Substitutions in a minibinder against IalB

The target is invasion protein IalB from Aminobacter sp. AP02.

Target sequence: MIFGVAGQANAQDVTPSALSETYGDWIVQCVNAAAPKQQEQEPATKRICQVSQSLAQGNSNQRILMIVFEDTAKDKQPLAGTVIAPFGIDLQSGLALRIKDDVYAKAAYKTCLPQGCVAPVAVDAKFEAALRANEKLTVAMTASDTGAPVTLDVSLKGLAQSLDRLKKLAAAGG

Starting binder sequence: QEALAAEYSAEELERMMQEMYREFMNFMEENARRGGGLSEEELEEAEQNFLMYYLHMLREMDDARSQ

Folding the sequences together gives this model.
């Protein structure tokens, strides 16, 4: 797996296996991965597509939150979410996702990477419908040092279009 | 045929995720040793690609453990 080289796209129209498309404040990205070396029966390239947004605080280029959606190919729960939270949050408290005054999901942190602490988020049909129909999502967390509430607002501008594109890409990839 | 059953067990996915993390860290270390041959943009792309694969495999691992 070569992480920095696969983006040399002098033939993008001929090999559309990797892409990056922006819809409002959301980015649809796809990458290809070779089969892991320990699977010797059949070399395979797998296309993975995701919709994401990263938040930076103020005029800073520091990323303070990332939220990612992926198609599950499951009829009953076709969308999965993940929040990557900044360090310095209280892990035991988890996080909540709100639209207006309603909580649509609560999530526990599962692990931390150098990029932040990862919380998988269940996205049921009601939550997906609200994400598509509204303009703002609030991520509510707790500061580890003070115990104070920390909320970050995420723009939903372009998310519905991004999710439609994600579904088309998943269907085309088989 | 059930060729479309979960291709990997949760244990296999965990090993694959650990291998991917090691490969990414080695890649970044090799880039640093070469005197930073990658631009900031290329490094950001590499980090994003790693994160996309890792998060995808994490979801697959959770699915495998729910069976």
């Amino acid at each position: 797996m070569i992480f920095g080289v696969a983006g040399q796209a002098n033939a993008q129209d001929v090999t559309p296996s990797a892409l990056s498309e922006t819809y409002g404040d959301w980015i649809v990205q796809c990458v290809n991965a070779a089969a892991p070396k320990q699977q010797e029966q059949e070399p395979a390239t797998k296309r993975i597509c995701q919709v994401s947004q990263s938040l930076a605080q103020g005029n800073s280029n520091q990323r303070i939150l990332m939220i990612v959606f992926e198609d599950t190919a499951k009829d009953k729960q076709p969308l999965a979410g993940t929040v990557i939270a900044p360090f310095g949050i209280d892990l035991q408290s988890g996080l909540a996702l709100r639209i207006k005054d309603d909580v649509y999901a609560k999530a526990a942190y599962k692990t931390c990477l150098p990029q932040g602490c990862v919380a998988p988020v269940a996205v049921d049909a009601k939550f997906e419908a609200a994400l598509r129909a509204n303009e703002k999502l609030t991520v509510a967390m707790t500061a580890s040092d003070t115990g104070a509430p920390v909320t970050l607002d995420v723009s939903l501008k372009g998310l519905a279009q991004s999710l439609d594109r994600l579904k088309k890409l998943a269907a085309a990839g088989g | 045929q059930e060729a479309l059953a979960a291709e990997y067990s949760a244990e296999e996915l965990e090993r694959m995720m650990q291998e991917m993390y090691r490969e990414f860290m080695n890649f970044m270390e090799e880039n640093a040793r070469r005197g930073g041959g990658l631009s900031e943009e290329e490094l950001e792309e590499a980090e994003q690609n790693f994160l996309m694969y890792y998060l995808h495999m994490l979801r697959e691992m959770d699915d495998a453990r729910s069976q």

All structures and binding effects described here are computed, and none is measured.

Q: What does F24V/F27Y/F50A do to the starting design?

A: It is predicted to bind worse. Binder Phe24 and Phe27, in the first helix, and Phe50, in the second, lie against the target's Phe3 and Gly4. None of their replacements keeps a steady contact, and the binder shifts. Lost nonpolar packing is a plausible cause, though no single substitution can be blamed. The starting design remains the template.

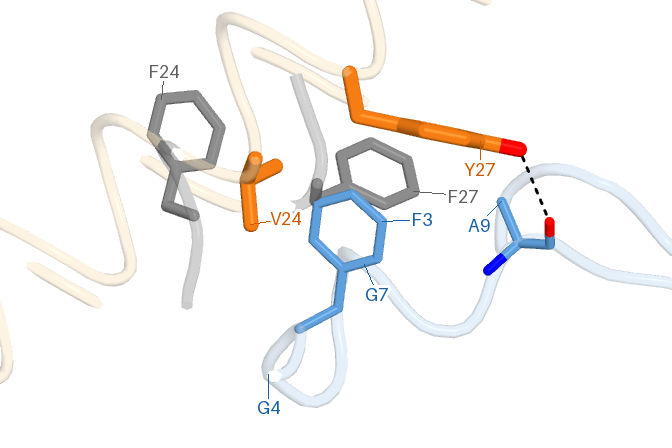
F27Y and F24V near target Phe3 and Gly4, with old side chains gray, new ones orange and target residues blue. These views use one predicted model apiece and draw its polar contacts as dashes; the text follows the consensus of the predictions, so the two can differ.

Q: How does A5F, in the binder's N-terminal loop, affect the template?

A: The modelled interaction gets stronger. Ala5 has no lasting contact, whereas the phenylalanine ring reaches the target's Ala35. The pose shifts, and binder Leu4 settles against target Ala44, Thr45 and Lys46. The larger nonpolar side chain probably helps anchor the loop. This design becomes the template.

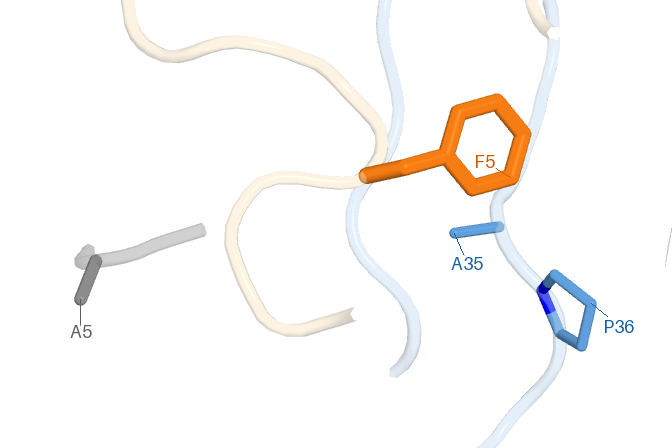
A5F beside target Ala35 and Pro36, with the old binder laid onto the new pose.

Q: What follows from N49Y in the second helix?

A: Predicted binding is essentially unchanged. Binder Asn49 only grazes the target's Val14, Ser17 and Val31, while tyrosine rests against its Phe3, Thr15 and Val31. Why the fuller contact brings no gain is unclear. The template keeps Asn49.

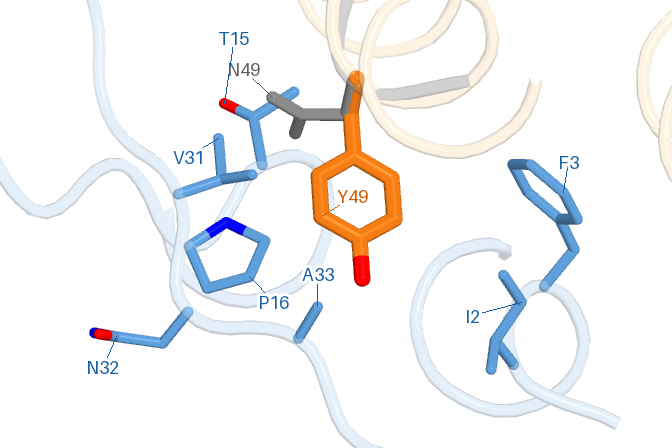
N49Y among target Phe3, Thr15 and Val31.

Q: What is the effect of Y8F in the N-terminal loop?

A: The substitution is predicted to be tolerated. Binder Tyr8 hydrogen-bonds to the backbone of target Pro36 and leans on target Gln38. Phenylalanine, lacking the hydroxyl, just brushes Pro36, so those contacts appear dispensable. The template stays as it is.

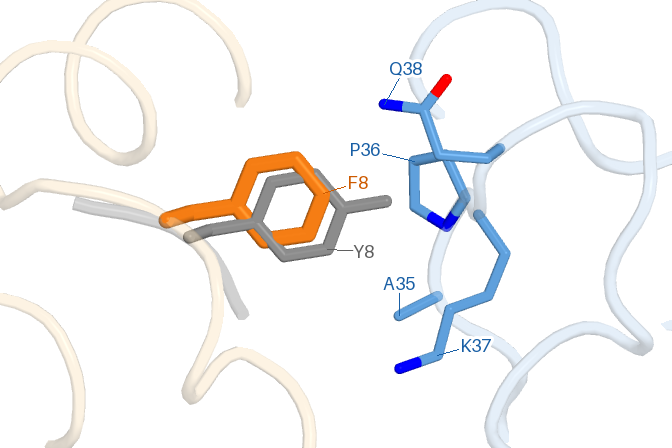
Y8F next to target Pro36 and Gln38.

Q: How does L4P/N49Y/Y53V compare with the template?

A: This design is predicted to bind better, in a shifted pose. In the loop, Pro4 trades leucine's broad contact for packing on the target's Lys46 and Ile48. In the second helix, Val53 gives up tyrosine's hydrogen bond to the backbone of target Ala34 and sits on target Ala33 and Ile48. Binder Tyr49 covers target Ile2, Phe3, Val31 and Ala33.

N49Y alone is neutral, so the gain seems to need at least one of the other substitutions. Perhaps the smaller valine leaves room for Tyr49 at target Ala33. All three enter the template.

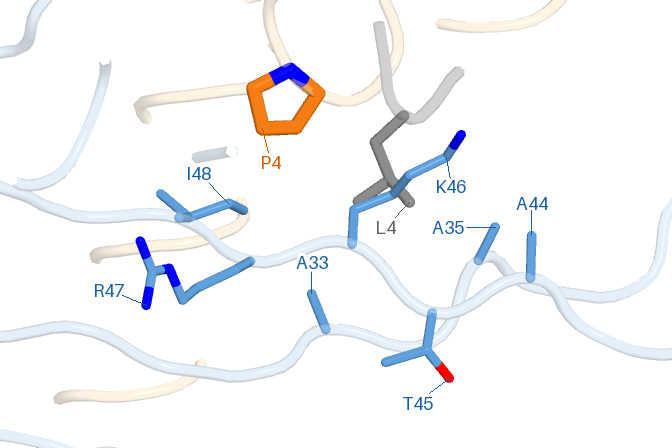
L4P near target Lys46 and Ile48.

Q: What happens with D63E, late in the second helix?

A: The modelled interaction holds steady. Aspartate and the longer glutamate both form a salt bridge with the target's Lys74, whose flexible side chain can presumably meet either. The template retains Asp63.

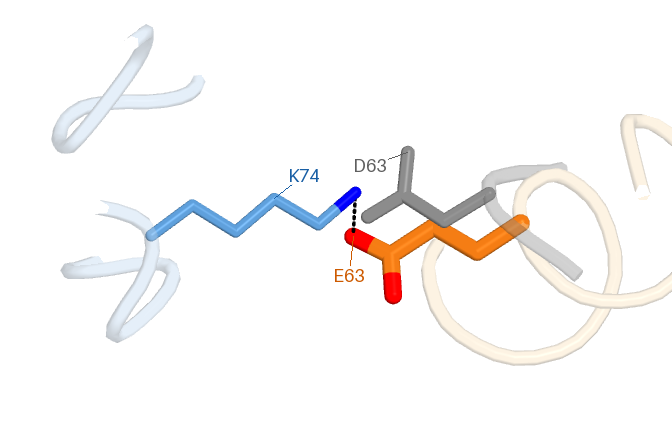
D63E with target Lys74.

Q: How does the binder respond to E12K/L51F?

A: The pair is predicted to be damaging. In the first helix, Glu12 hardly reaches target Gln38, and lysine has no regular partner. In the second, Leu51 rests on target Ile84 and Gln115, and phenylalanine extends that contact to Met66 and Leu113. However, binder Arg59 loses its salt bridge with target Glu70. The ring may disturb how the helix sits, although the charge reversal could also matter. Neither substitution is kept.

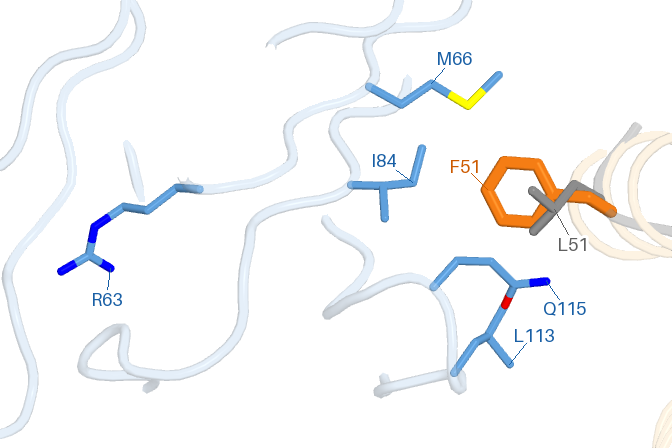
L51F among target Met66, Ile84, Leu113 and Gln115.

Q: What does F5Y/R15H/F24Y do?

A: It leaves predicted binding about the same. Binder Phe5 lies on the target's Ala33, Ala35, Lys46 and Ile48, whereas Tyr5 makes only glancing contact. Binder position 15 has no steady contact before or after. Tyr24 exchanges packing on target Phe3 for a hydrogen bond to target Gln115, made possible by its hydroxyl. A loss and a gain may be cancelling. The template is unchanged.

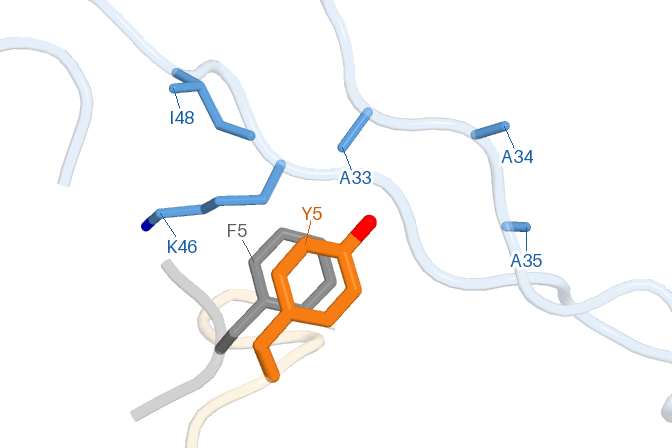
F5Y near target Ala33, Ala35, Lys46 and Ile48.

Q: What comes of Y49K/F50Y/V53R in the second helix?

A: The modelled interaction gets weaker. Lys49 retains only target Val31 from the tyrosine's partners, and Tyr50 loses phenylalanine's faint contacts. Arg53 hydrogen-bonds to the backbone of target Asn32 but gives up valine's packing on Ala33 and Ile48. Binder Tyr21 and Met25 also come away from target Leu113 and Pro114. Charged side chains probably suit the nonpolar surface around target Val31 and Ala33 poorly. The template stands.

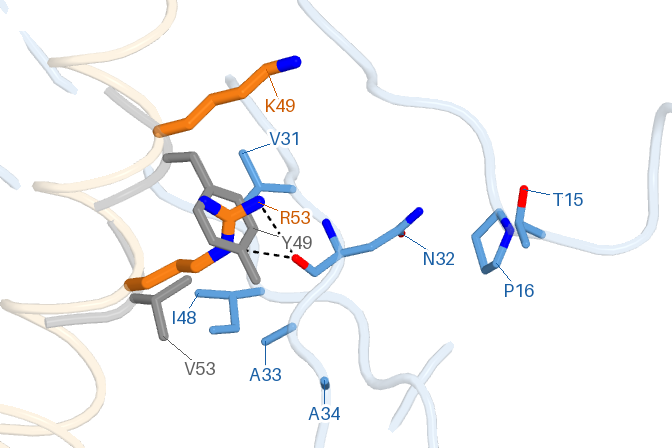
Y49K and V53R over target Val31, Asn32, Ala33 and Ile48.

Q: How does E7D/E23P/L51A fare?

A: The design is predicted to bind worse. In the loop, the shorter Asp7 loses glutamate's salt bridge with target Lys46. Ala51 no longer reaches target Ile84 and scarcely meets Gln115. Binder Glu23 has little contact to lose, but proline lacks a backbone amide hydrogen and may distort the first helix. Any of these could contribute, and none is carried forward.

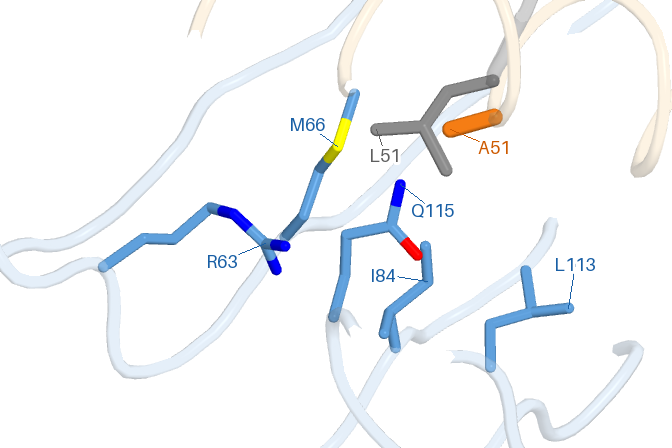
L51A facing target Ile84 and Gln115.

Q: What is the outcome of P4V/F24Y/Y54W?

A: The combination is predicted to be tolerated. Val4 moves from the target's Ile48 to its Ala35 and Ala44 while keeping Lys46, and Tyr24 again hydrogen-bonds to target Gln115. In the second helix, Trp54 keeps tyrosine's contact with target Leu113 and adds Thr111. Binder Leu55 and Arg59 lose packing on target Val118 and Ala80, respectively, which may offset the additions. The template does not change.

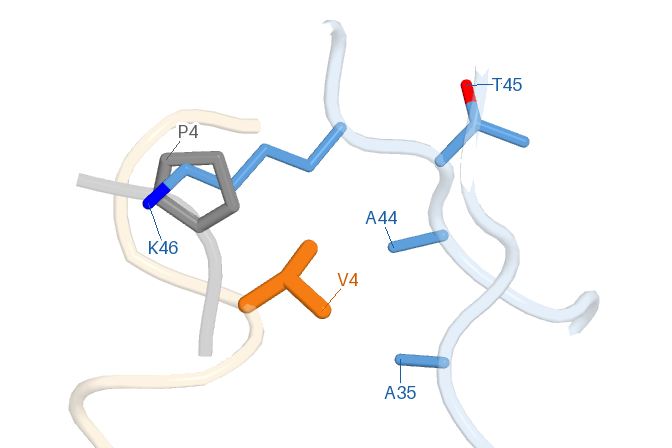
P4V near target Ala35, Ala44 and Lys46, with the old binder laid onto the new pose.

Q: What does Y49T/Y54R do to the interaction?

A: The modelled interaction gets much weaker. Thr49 still meets target Phe3 and Val31 but not Ile2 or Ala33. Arg54 stays on target Leu113, putting a charged residue where an aromatic ring lay against a hydrophobic side chain. Binder Tyr21, Met25 and Phe27 also lose their packing on target Leu113, Pro114 and Phe3, respectively, suggesting that the first helix loosens. The template keeps both tyrosines.

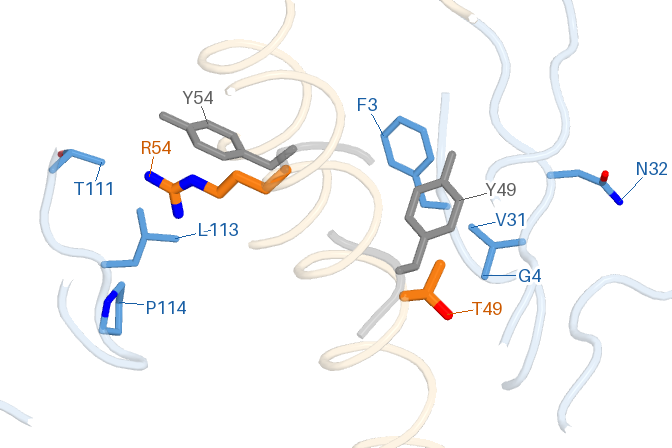
Y49T and Y54R with target Phe3, Val31, Leu113 and Pro114.

Q: How does R15Q/Q48L/L51Y compare?

A: These substitutions are together predicted to be damaging. Binder position 15 remains without a steady contact. In the second helix, Leu48 lies against target Gln29 but cannot hydrogen-bond to it as glutamine does. Tyr51 keeps target Gln115 but loses Ile84, and binder Glu47 stops packing against Gln115. Designs with a larger or smaller residue at binder position 51 both lose ground, hinting that leucine fits well, though each carries other substitutions. The template is retained.

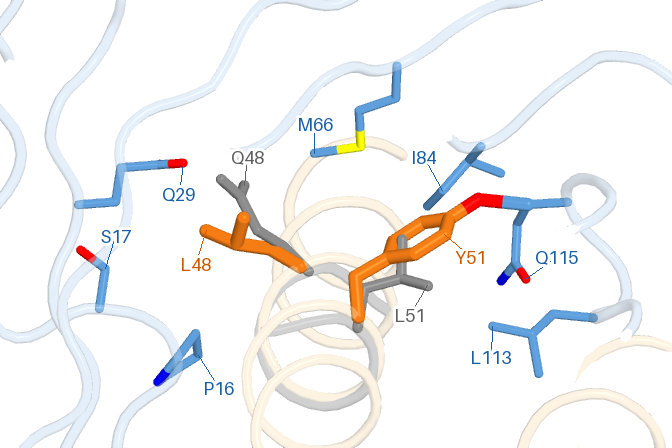
L51Y and Q48L near target Gln29, Ile84 and Gln115.

Q: What results from F24M/M52F?

A: The design is predicted to bind far worse. Met24 leaves target Phe3 and only skims Gln115. Binder Met52, in the second helix, nestles against the target's strand residues Gln29, Cys30, Val31 and Gln50 and forms a backbone hydrogen bond with Gln50. Phenylalanine preserves all this and adds target Ile48 and Cys49, yet binder Phe5, Glu47 and Gln48 lose contacts. A rigid ring may crowd a site that flexible methionine fits, although F24M could share the responsibility. Neither enters the template.

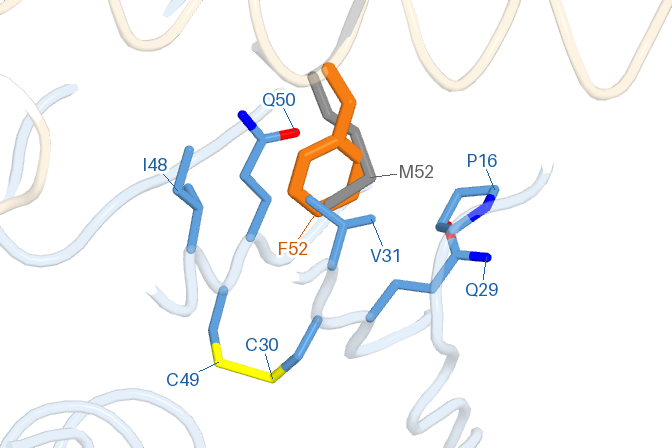
M52F against target Gln29, Val31, Ile48 and Gln50.

Q: What is the effect of M20I/F24L/F27W in the first helix?

A: The modelled interaction becomes much weaker, and the pose moves. Ile20 gains contact with target Phe3, but Leu24 and Trp27 both lose it, with the tryptophan merely grazing target Val14. Farther off, binder Phe5, Tyr49 and Leu51 lose some packing. Reshaping this helix face may unsettle the whole binder. The template stays.

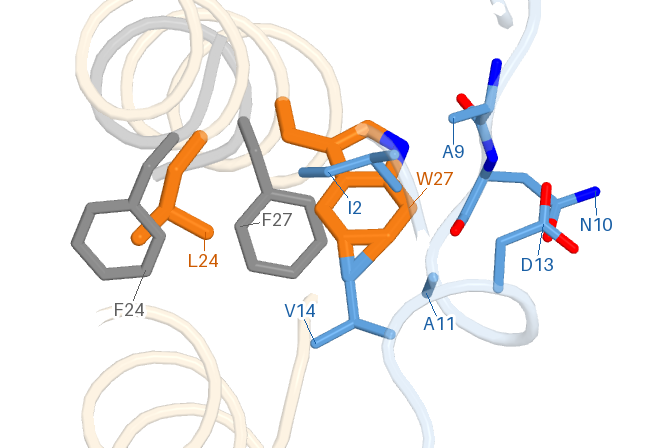
F27W and F24L near target Ile2 and Val14, with the old binder laid onto the new pose.

Q: What does F27M do on its own?

A: Predicted binding hardly changes. Methionine gives up the ring's contact with target Phe3, and binder Phe5 parts from target Lys46. Those contacts therefore seem inessential, and their loss is unlikely to explain the preceding design's decline by itself. The template keeps Phe27.

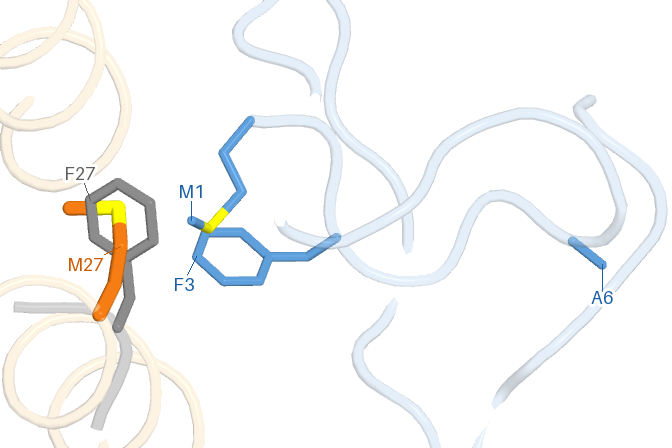
F27M near target Met1, Phe3 and Ala6.

Q: How does F24Y/Q48T affect the template?

A: The pair is predicted to be advantageous. Tyr24 again swaps target Phe3 for a hydrogen bond to target Gln115. Thr48 loses glutamine's hydrogen bond to target Gln29 and is barely in contact with it. The Tyr24 bond is a plausible contributor, but it also appears in two neutral designs, and neither substitution is tested alone. The contacts do not show how threonine might help. This design becomes the template.

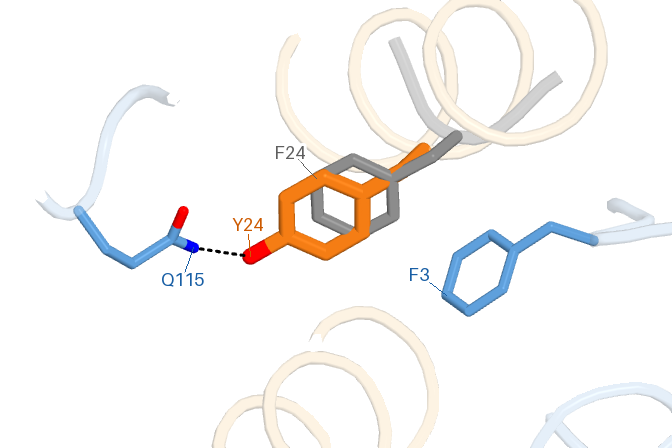
F24Y with target Phe3 and Gln115.

That template is the best design overall. It carries L4P/A5F/F24Y/Q48T/N49Y/V53 in place of the starting Leu4, Ala5, Phe24, Gln48, Asn49 and Tyr53, and is predicted to bind far better than the starting design, with a confidently modelled interface.

Final binder sequence: QEAPFAEYSAEELERMMQEMYREYMNFMEENARRGGGLSEEELEEAETYFLMVYLHMLREMDDARSQ

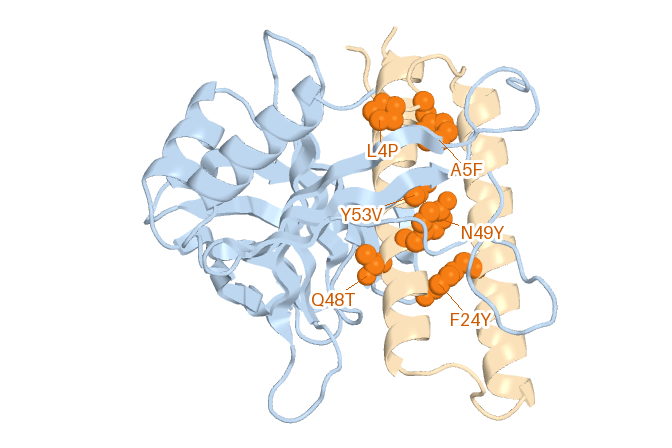
The final complex, with the target pale blue, the binder pale orange and side chains that differ from the start as orange spheres.

The predictions favor a binder that lays a nonpolar helix face across the target's strands. Binder Tyr49 and the compact Val53 cover target Val31, Ala33 and Ile48, Met52 fits between target Gln29 and Gln50, and Leu55 rests on target Thr82, Ile84 and Val118. Leucine is favored at binder position 51, and an aromatic ring at 54 against target Leu113. In the binder's loop, Phe5 has the clearest individual support, with Pro4 beside it on target Ile48. In the first helix, Tyr21 and Met25 cover target Leu113 and Pro114, while Tyr24 offers a hydroxyl to target Gln115.

Complementary charges complete the modelled interface. Binder Glu7, Glu47, Asp62 and Asp63 pair with target Lys46, Arg63, Lys110 and Lys74, respectively, and binder His56 and Arg59 engage target Glu70. Most of these pairings are not tested individually, though binder position 63 accepts either acid.

The predictions disfavor designs with charged residues at binder positions 49, 53 or 54, rings at 51 or 52, alanine at 51, nonaromatic residues at 24, or proline within the first helix. These warnings all come from combined substitutions, so each is tentative. Against this target, additional contact at one position does not reliably improve predicted binding, especially when neighboring contacts are lost.